The target is Elongin-B: NTSQDVFLMIRRHKTTIFTDAKESSTVYELKRIVEGILKRPPEEQRLYKDDQLLEDTKTLGDCGFTSQTARPQAPATVGLALRTA

The starting antibody Fv, with its heavy (HC) and light (LC) chains each numbered sequentially, is: VH: EVQLVQSGAEVKKPGESLNISCKASGYSFTDYWIAWVRQLPGKGLEWMGIIDAEDSDTRYSPSFQGQVTISADKSISTAYLQWRSLKASDSAVYYCARSLDLFPDEILWGRGTLVTVSS VL: QSVLTQPPSVSGAPGQRVTISCAGSSSNRGRIIGQYWYQQLPGTAPKLLIYGFGQKASGVPDRFSGSKSGTSASLAITGLQAEDEADYYCQSLDISPDIQAVFGTGTKVTVL

Backbone model:
Amino acid sequence: NTSQDVFLMIRRHKTTIFTDAKESSTVYELKRIVEGILKRPPEEQRLYKDDQLLEDTKTLGDCGFTSQTARPQAPATVGLALRTA
Amino acid sequence: EVQLVQSGAEVKKPGESLNISCKASGYSFTDYWIAWVRQLPGKGLEWMGIIDAEDSDTRYSPSFQGQVTISADKSISTAYLQWRSLKASDSAVYYCARSLDLFPDEILWGRGTLVTVSS
Amino acid sequence: QSVLTQPPSVSGAPGQRVTISCAGSSSNRGRIIGQYWYQQLPGTAPKLLIYGFGQKASGVPDRFSGSKSGTSASLAITGLQAEDEADYYCQSLDISPDIQAVFGTGTKVTVL
Repeated sequence: NTSQDVFLMIRRHKTTIFTDAKESSTVYELKRIVEGILKRPPEEQRLYKDDQLLEDTKTLGDCGFTSQTARPQAPATVGLALRTA
Repeated sequence: EVQLVQSGAEVKKPGESLNISCKASGYSFTDYWIAWVRQLPGKGLEWMGIIDAEDSDTRYSPSFQGQVTISADKSISTAYLQWRSLKASDSAVYYCARSLDLFPDEILWGRGTLVTVSS
Repeated sequence: QSVLTQPPSVSGAPGQRVTISCAGSSSNRGRIIGQYWYQQLPGTAPKLLIYGFGQKASGVPDRFSGSKSGTSASLAITGLQAEDEADYYCQSLDISPDIQAVFGTGTKVTVL
């Protein structure tokens, strides 16, 4: 039972991170990838699809990121905001 | 316009210290990370490490951890690569690169600094 | 540790198609985030050709294309021209436990 890949651009201001993930991955798991790159813990991150804040426990598929719409040639954009200290 | 200007070629002896620089111009230095890349004569590119120009958060390749120091001075938009004690095996071209790891469509390379270490 | 293996050289006649493979292995289960390709002409700094999942950098001719499948990537040059003679490097990120970039071993393209 293999989940499909989604291809993402995670953007904050001028930062762009290209990553893939499983459609079945959670938003929290995506925040862990961001943490590995930016050194900011998931608790300081907000991820968005368009204007919609994404909930940690939802899968990327549940949030509307599918292998049909988040393709290598046309990756889907995930907004990133960081909490100020 | 938008560029990274690296310090000039160096001829050194083993045991000497060295600090080479990479000055950014034409863009907001603190918005991007700066990477350092070594190229040994006739060899490929080797990632050495990166620094976040905003807060100096620095990450090293395991092969270079403890061998060099990467730093930045954001007041003058400059990143540095430093050795305490050079070895002949450090003879190489050293490149700085903006956004090598994070901002793929905005990657910008310096022209390189040739370092020659010989007895 | 992550290693990206490329053939040491490939060659082709003008007008032909060449491909350069970039095969990954990684202690972090082969996770490779993005695929980048650089062209390095003799005596010059590397120049970005391909980033992300095959997106082309500004000003790069249409004859260059990149693709990625799992931990492997490929750069194709169609309509090979004399000015394409250069060294080519793939690059990706490895994020376990900390971020580090990994360059491929490099491929010299020769135009016959």

All structures here are modeled, and every effect on binding is a prediction drawn from them, not a measurement.

Round 1 changes F to D at HC position 103, Q to W at LC position 55 and D to Q at LC position 98. Modeling suggests that the binder keeps about the same affinity, so the start remains the best design so far. LC W55 retains the glutamine's hydrogen bond to the target P72 backbone and adds contact with target M9, F18 and P75. HC D103 loses the phenylalanine's contact with target T15, and LC Q98 no longer brushes target K39. Gains and losses may cancel.

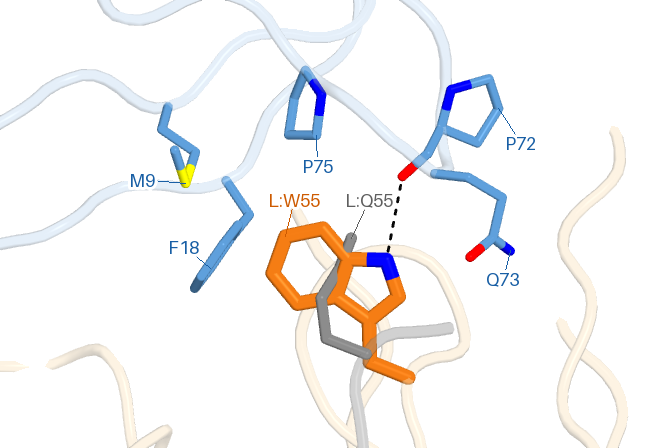
Q to W at LC position 55, old side chain gray and new orange, with target M9, F18, P72 and P75 in blue. Each close-up shows one of several predicted models, with close polar atoms joined by dashes; some don't hold up in repeat predictions, and the text doesn't count them.

Round 2 changes F to T at HC position 103, F to A at LC position 53 and I to Y at LC position 95: predicted binding falls sharply. The variant cannot be placed reliably. Removing the LC F53 ring, which lies against target F7, F18, T19, P72 and P75, is a plausible cause, but the other edits may contribute.

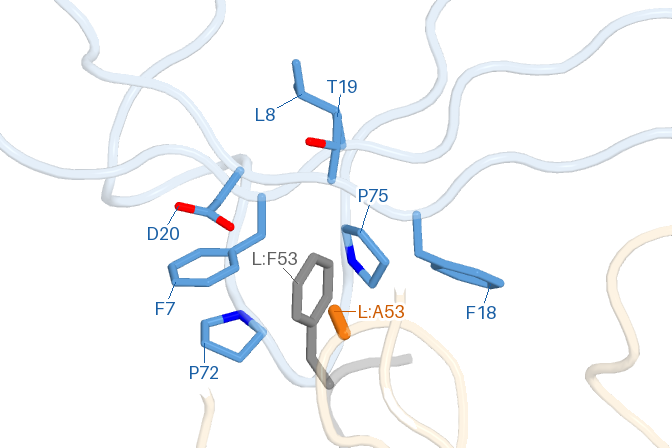
F to A at LC position 53, with target F7, F18, T19, P72 and P75.

In round 3, one would expect E to F at HC position 106 to weaken binding relative to the start. This CDR-H3 glutamate has no stable contact with the target and the variant's placement is uncertain, so contacts do not explain the loss.

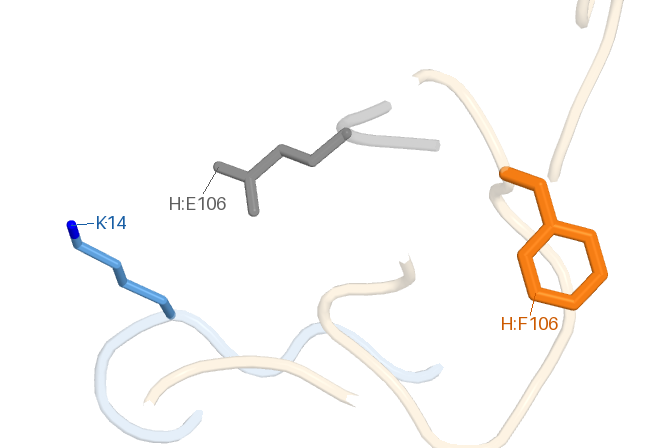
E to F at HC position 106, overlaid on the earlier pose, with target K14.

Round 4 changes F to Y at LC position 53, and modeling suggests that the binder loses affinity. Tyrosine adds only a hydroxyl to this CDR-L2 ring. Without a dependable model of the complex, the reason for the loss is unclear.

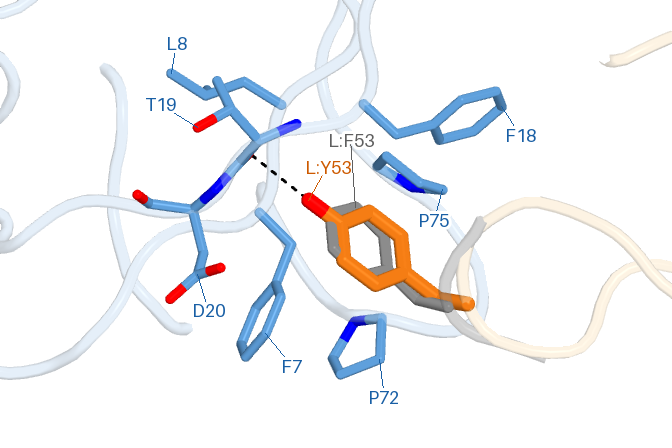
F to Y at LC position 53, with target F7, F18, D20 and P72.

Round 5 changes D to Y at HC position 57, Y to F at LC position 51 and F to L at LC position 53: computed binding goes far down. Beforehand, HC D57 makes no lasting contact, while both LC rings rest against target F18. Leucine may cover that surface poorly, but the new pose is uncertain and no edit is isolated.

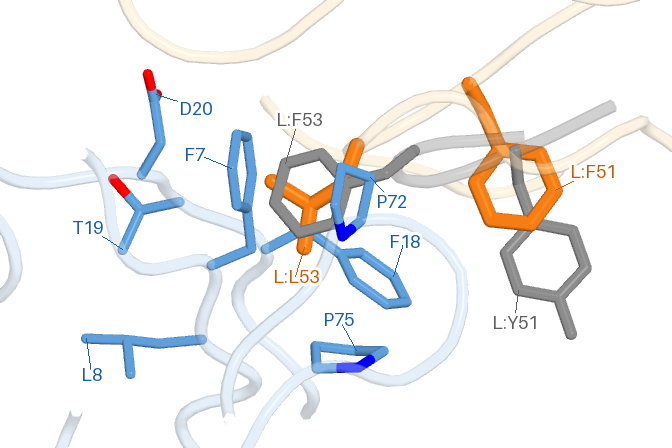
F to L at LC position 53 and Y to F at LC position 51, with target F7, F18 and P75.

In round 6, one would expect G to A at LC position 54 to make the binder hold more tightly, and this becomes the best design so far. Where glycine has no consistent contact, alanine nestles against target P72 and Q73 and forms a backbone-to-backbone hydrogen bond with that proline. LC Q55 trades its own bond to target P72 for contact with target P75, and LC F53 reaches target D20. The methyl group may both fill space and steady CDR-L2.

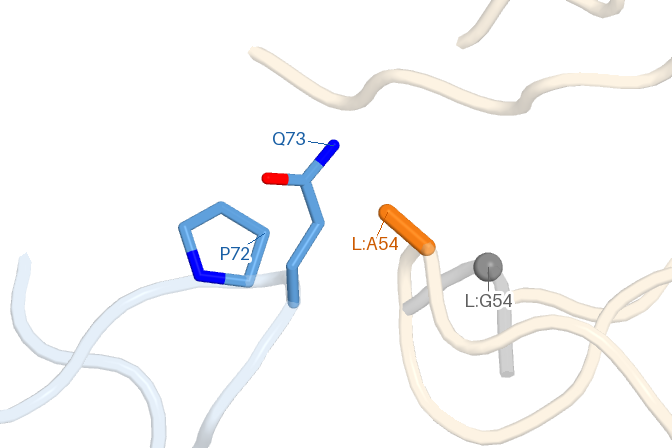
G to A at LC position 54, with target P72 and Q73.

Round 7 changes F to L at HC position 103, and modeling suggests lower affinity than in the round 6 design. The phenylalanine lies against target K14 and T15, whereas leucine only grazes target T16 and F18. Hydrophobicity alone seems insufficient, and the ring's reach or flat shape may matter.

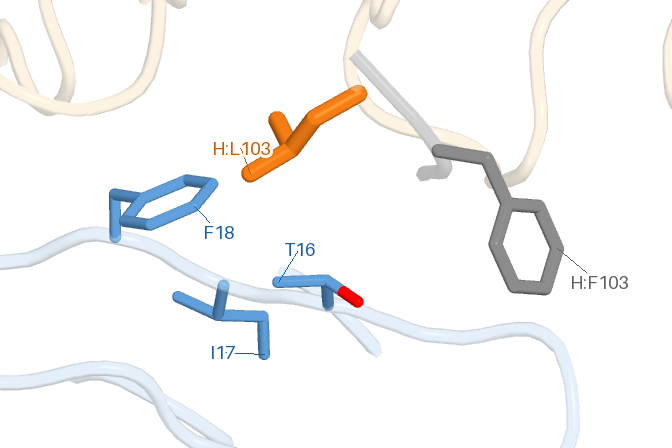
F to L at HC position 103, the old binder overlaid on the new pose, with target T16, I17 and F18.

Round 8 changes F to Y at LC position 53, now beside LC A54: predicted binding goes up, and the edit is kept. The ring leaves target P75 but holds its other contacts, and the tyrosine hydrogen-bonds to both the backbone and side chain of target D20. Elsewhere, the HC T30 backbone bonds to target K14 and HC F103 meets target T16. The same edit is unfavorable in round 4, so LC A54 probably positions the loop where the hydroxyl can find partners.

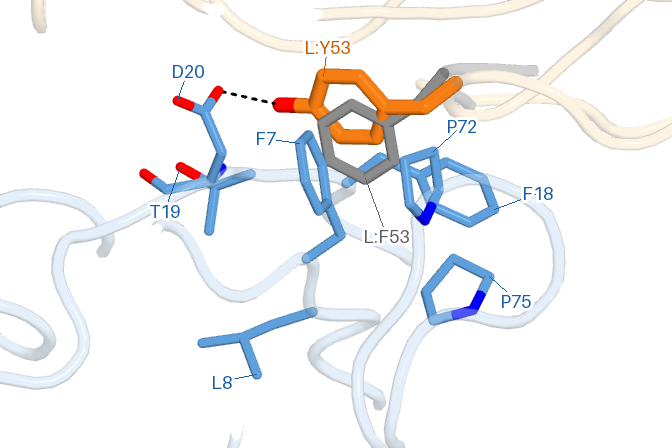
F to Y at LC position 53, with target F7, F18, T19, D20 and P72.

Round 9 changes L to E at HC position 100 and I to L at LC positions 33 and 95. One would expect tighter binding than with the best design so far, and all three edits carry forward. LC L33 keeps the contact with target T19 and extends to I33 and I37 on the target helix, while the side chain at LC 95 moves from those isoleucines to target G36. HC E100 gives up a faint contact with target K14. HC D101 gains a hydrogen bond to the target T16 backbone, and the HC T30 bond disappears. Leucine's branching may fit the helix better, though no single edit can take the credit.

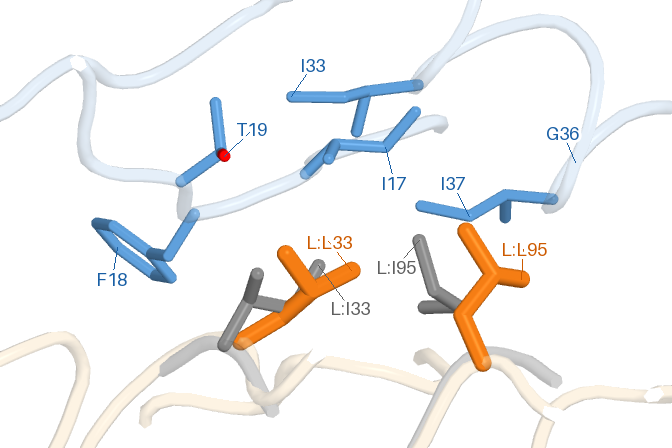
I to L at LC positions 33 and 95, with target T19, I33, G36 and I37.

Round 10 changes D to G at HC position 101. Modeling suggests that the binder gains affinity, making this the best design so far. Yet the aspartate's bond to target T16 is lost, as is the contact of LC L95 with target G36, so contacts do not explain the gain. Glycine might relax CDR-H3 or spare the cost of burying a charge.

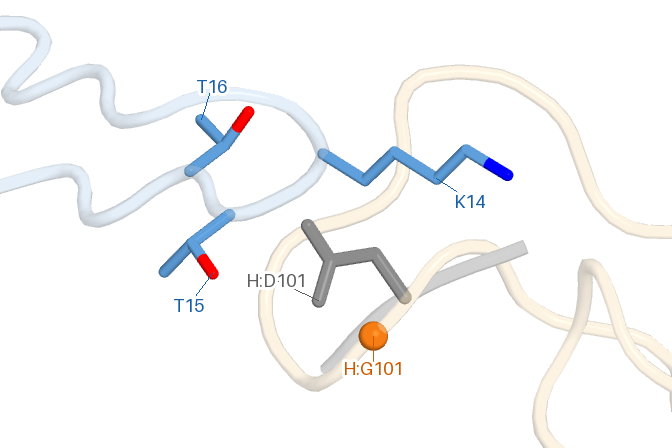
D to G at HC position 101, with target K14, T15 and T16.

Round 11 changes G to T at LC position 52: computed binding drops steeply. Threonine presses on target F18, which glycine only skims, but the binder shifts. LC Y51 leaves target F18, HC F103 leaves target T16, and LC A54 loses its bond to target P72. There appears to be too little room for a branched side chain.

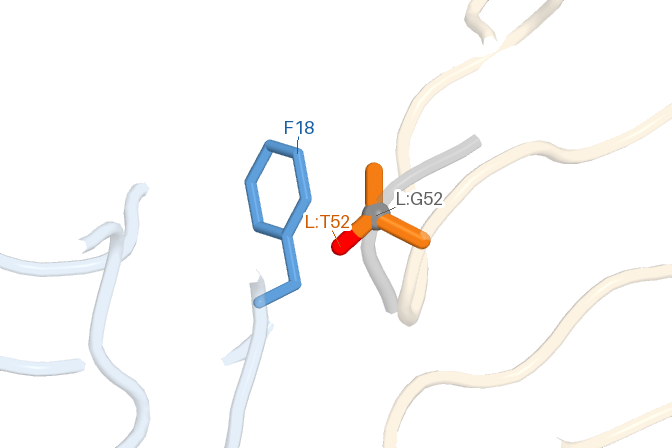
G to T at LC position 52, with target F18.

In round 12, one would expect L to Y at LC position 95 to give weaker binding than the round 10 design. There the CDR-L3 leucine touches target I37, whereas tyrosine sits against target I33 and G36. The larger, more polar ring may suit this nonpolar helix face less well.

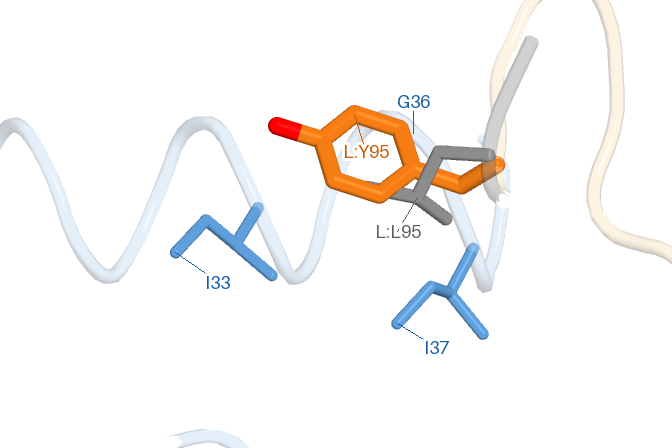
L to Y at LC position 95, with target I33, G36 and I37.

Round 13 changes L to P at HC position 102, G to L at LC position 34 and Y to F at LC position 53: predicted binding goes far down. HC P102 stays marginal to the interface, LC L34 leans on target F18, and the pose moves. Hydrogen bonds from LC 53 to target D20 and from LC A54 to target P72 vanish. New salt bridges, HC D105 to target R11 and LC R31 to target D20, apparently do not compensate. Crowding and the missing hydroxyl are plausible causes, but the edits cannot be separated.

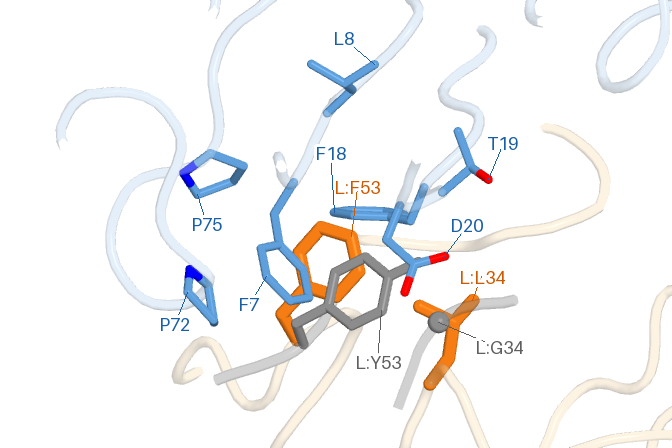
Y to F at LC position 53 and G to L at LC position 34, with target F18, D20 and P72.

Round 14 changes R to I at LC position 31, and modeling suggests a large loss of affinity. The CDR-L1 arginine hydrogen-bonds to the target D20 backbone and lies along target I33. Isoleucine, shorter and lacking a side-chain donor, does neither. Bonds from HC R59 to target I37 and from LC A54 to target P72 also go, seemingly outweighing new HC contacts with target K14.

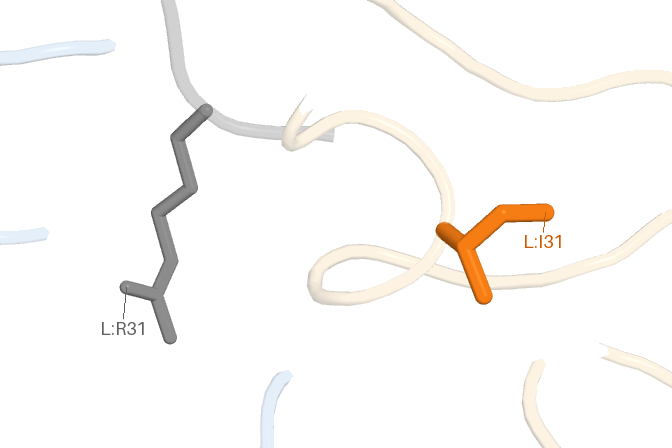
R to I at LC position 31, the old binder overlaid on the new pose, with no target residue near enough to draw.

In round 15, one would expect F to Y at HC position 103 to weaken binding greatly. In the best design so far, this ring sits among target T16, I17, F18 and I37. Tyrosine holds none of them, perhaps because its hydroxyl is costly to bury there. HC salt bridges to target K14 appear, but LC L33 leaves target I37 and LC D98 loses its salt bridge with target K39.

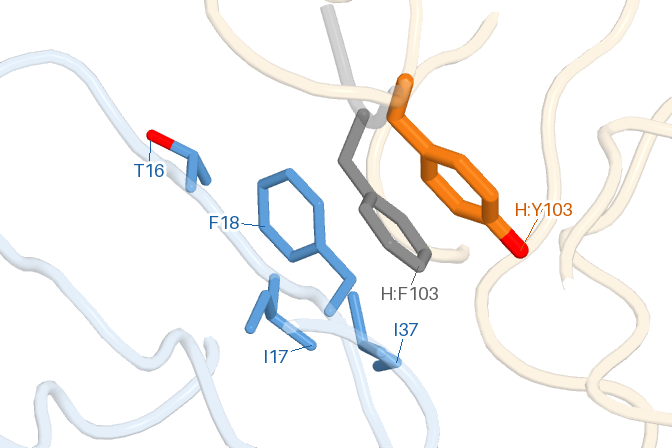
F to Y at HC position 103, with target T16, I17, F18 and I37.

The best design overall comes from round 10 and is predicted to bind far better than the start, with a confidently modeled interface. It carries HC E100 and G101 with LC L33, Y53, A54 and L95: VH: EVQLVQSGAEVKKPGESLNISCKASGYSFTDYWIAWVRQLPGKGLEWMGIIDAEDSDTRYSPSFQGQVTISADKSISTAYLQWRSLKASDSAVYYCARSEGLFPDEILWGRGTLVTVSS VL: QSVLTQPPSVSGAPGQRVTISCAGSSSNRGRILGQYWYQQLPGTAPKLLIYGYAQKASGVPDRFSGSKSGTSASLAITGLQAEDEADYYCQSLDLSPDIQAVFGTGTKVTVL

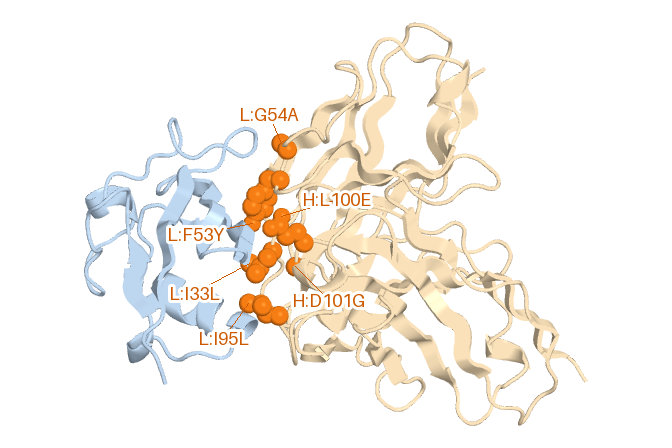
The final complex, target pale blue and binder pale orange, with side chains that differ from the start as orange spheres.

The predictions favor a binder that covers the target strand from T16 to D20, the helix face at I33 and I37, and the loop at P72. On the strand, they favor phenylalanine at HC 103, arginine at LC 31 and tyrosine at LC 53, the last only together with alanine at LC 54 against the target loop. Aliphatic side chains such as leucine at LC 33 and 95 appear to suit the helix. LC Y51 adds contact with target F18, while HC D31 and LC D98 pair with target K14 and K39, though none of these is tested alone. The predictions disfavor leucine or tyrosine at HC 103, isoleucine at LC 31, tyrosine at LC 95, phenylalanine at HC 106, and added bulk beside target F18 at LC 52 and possibly LC 34.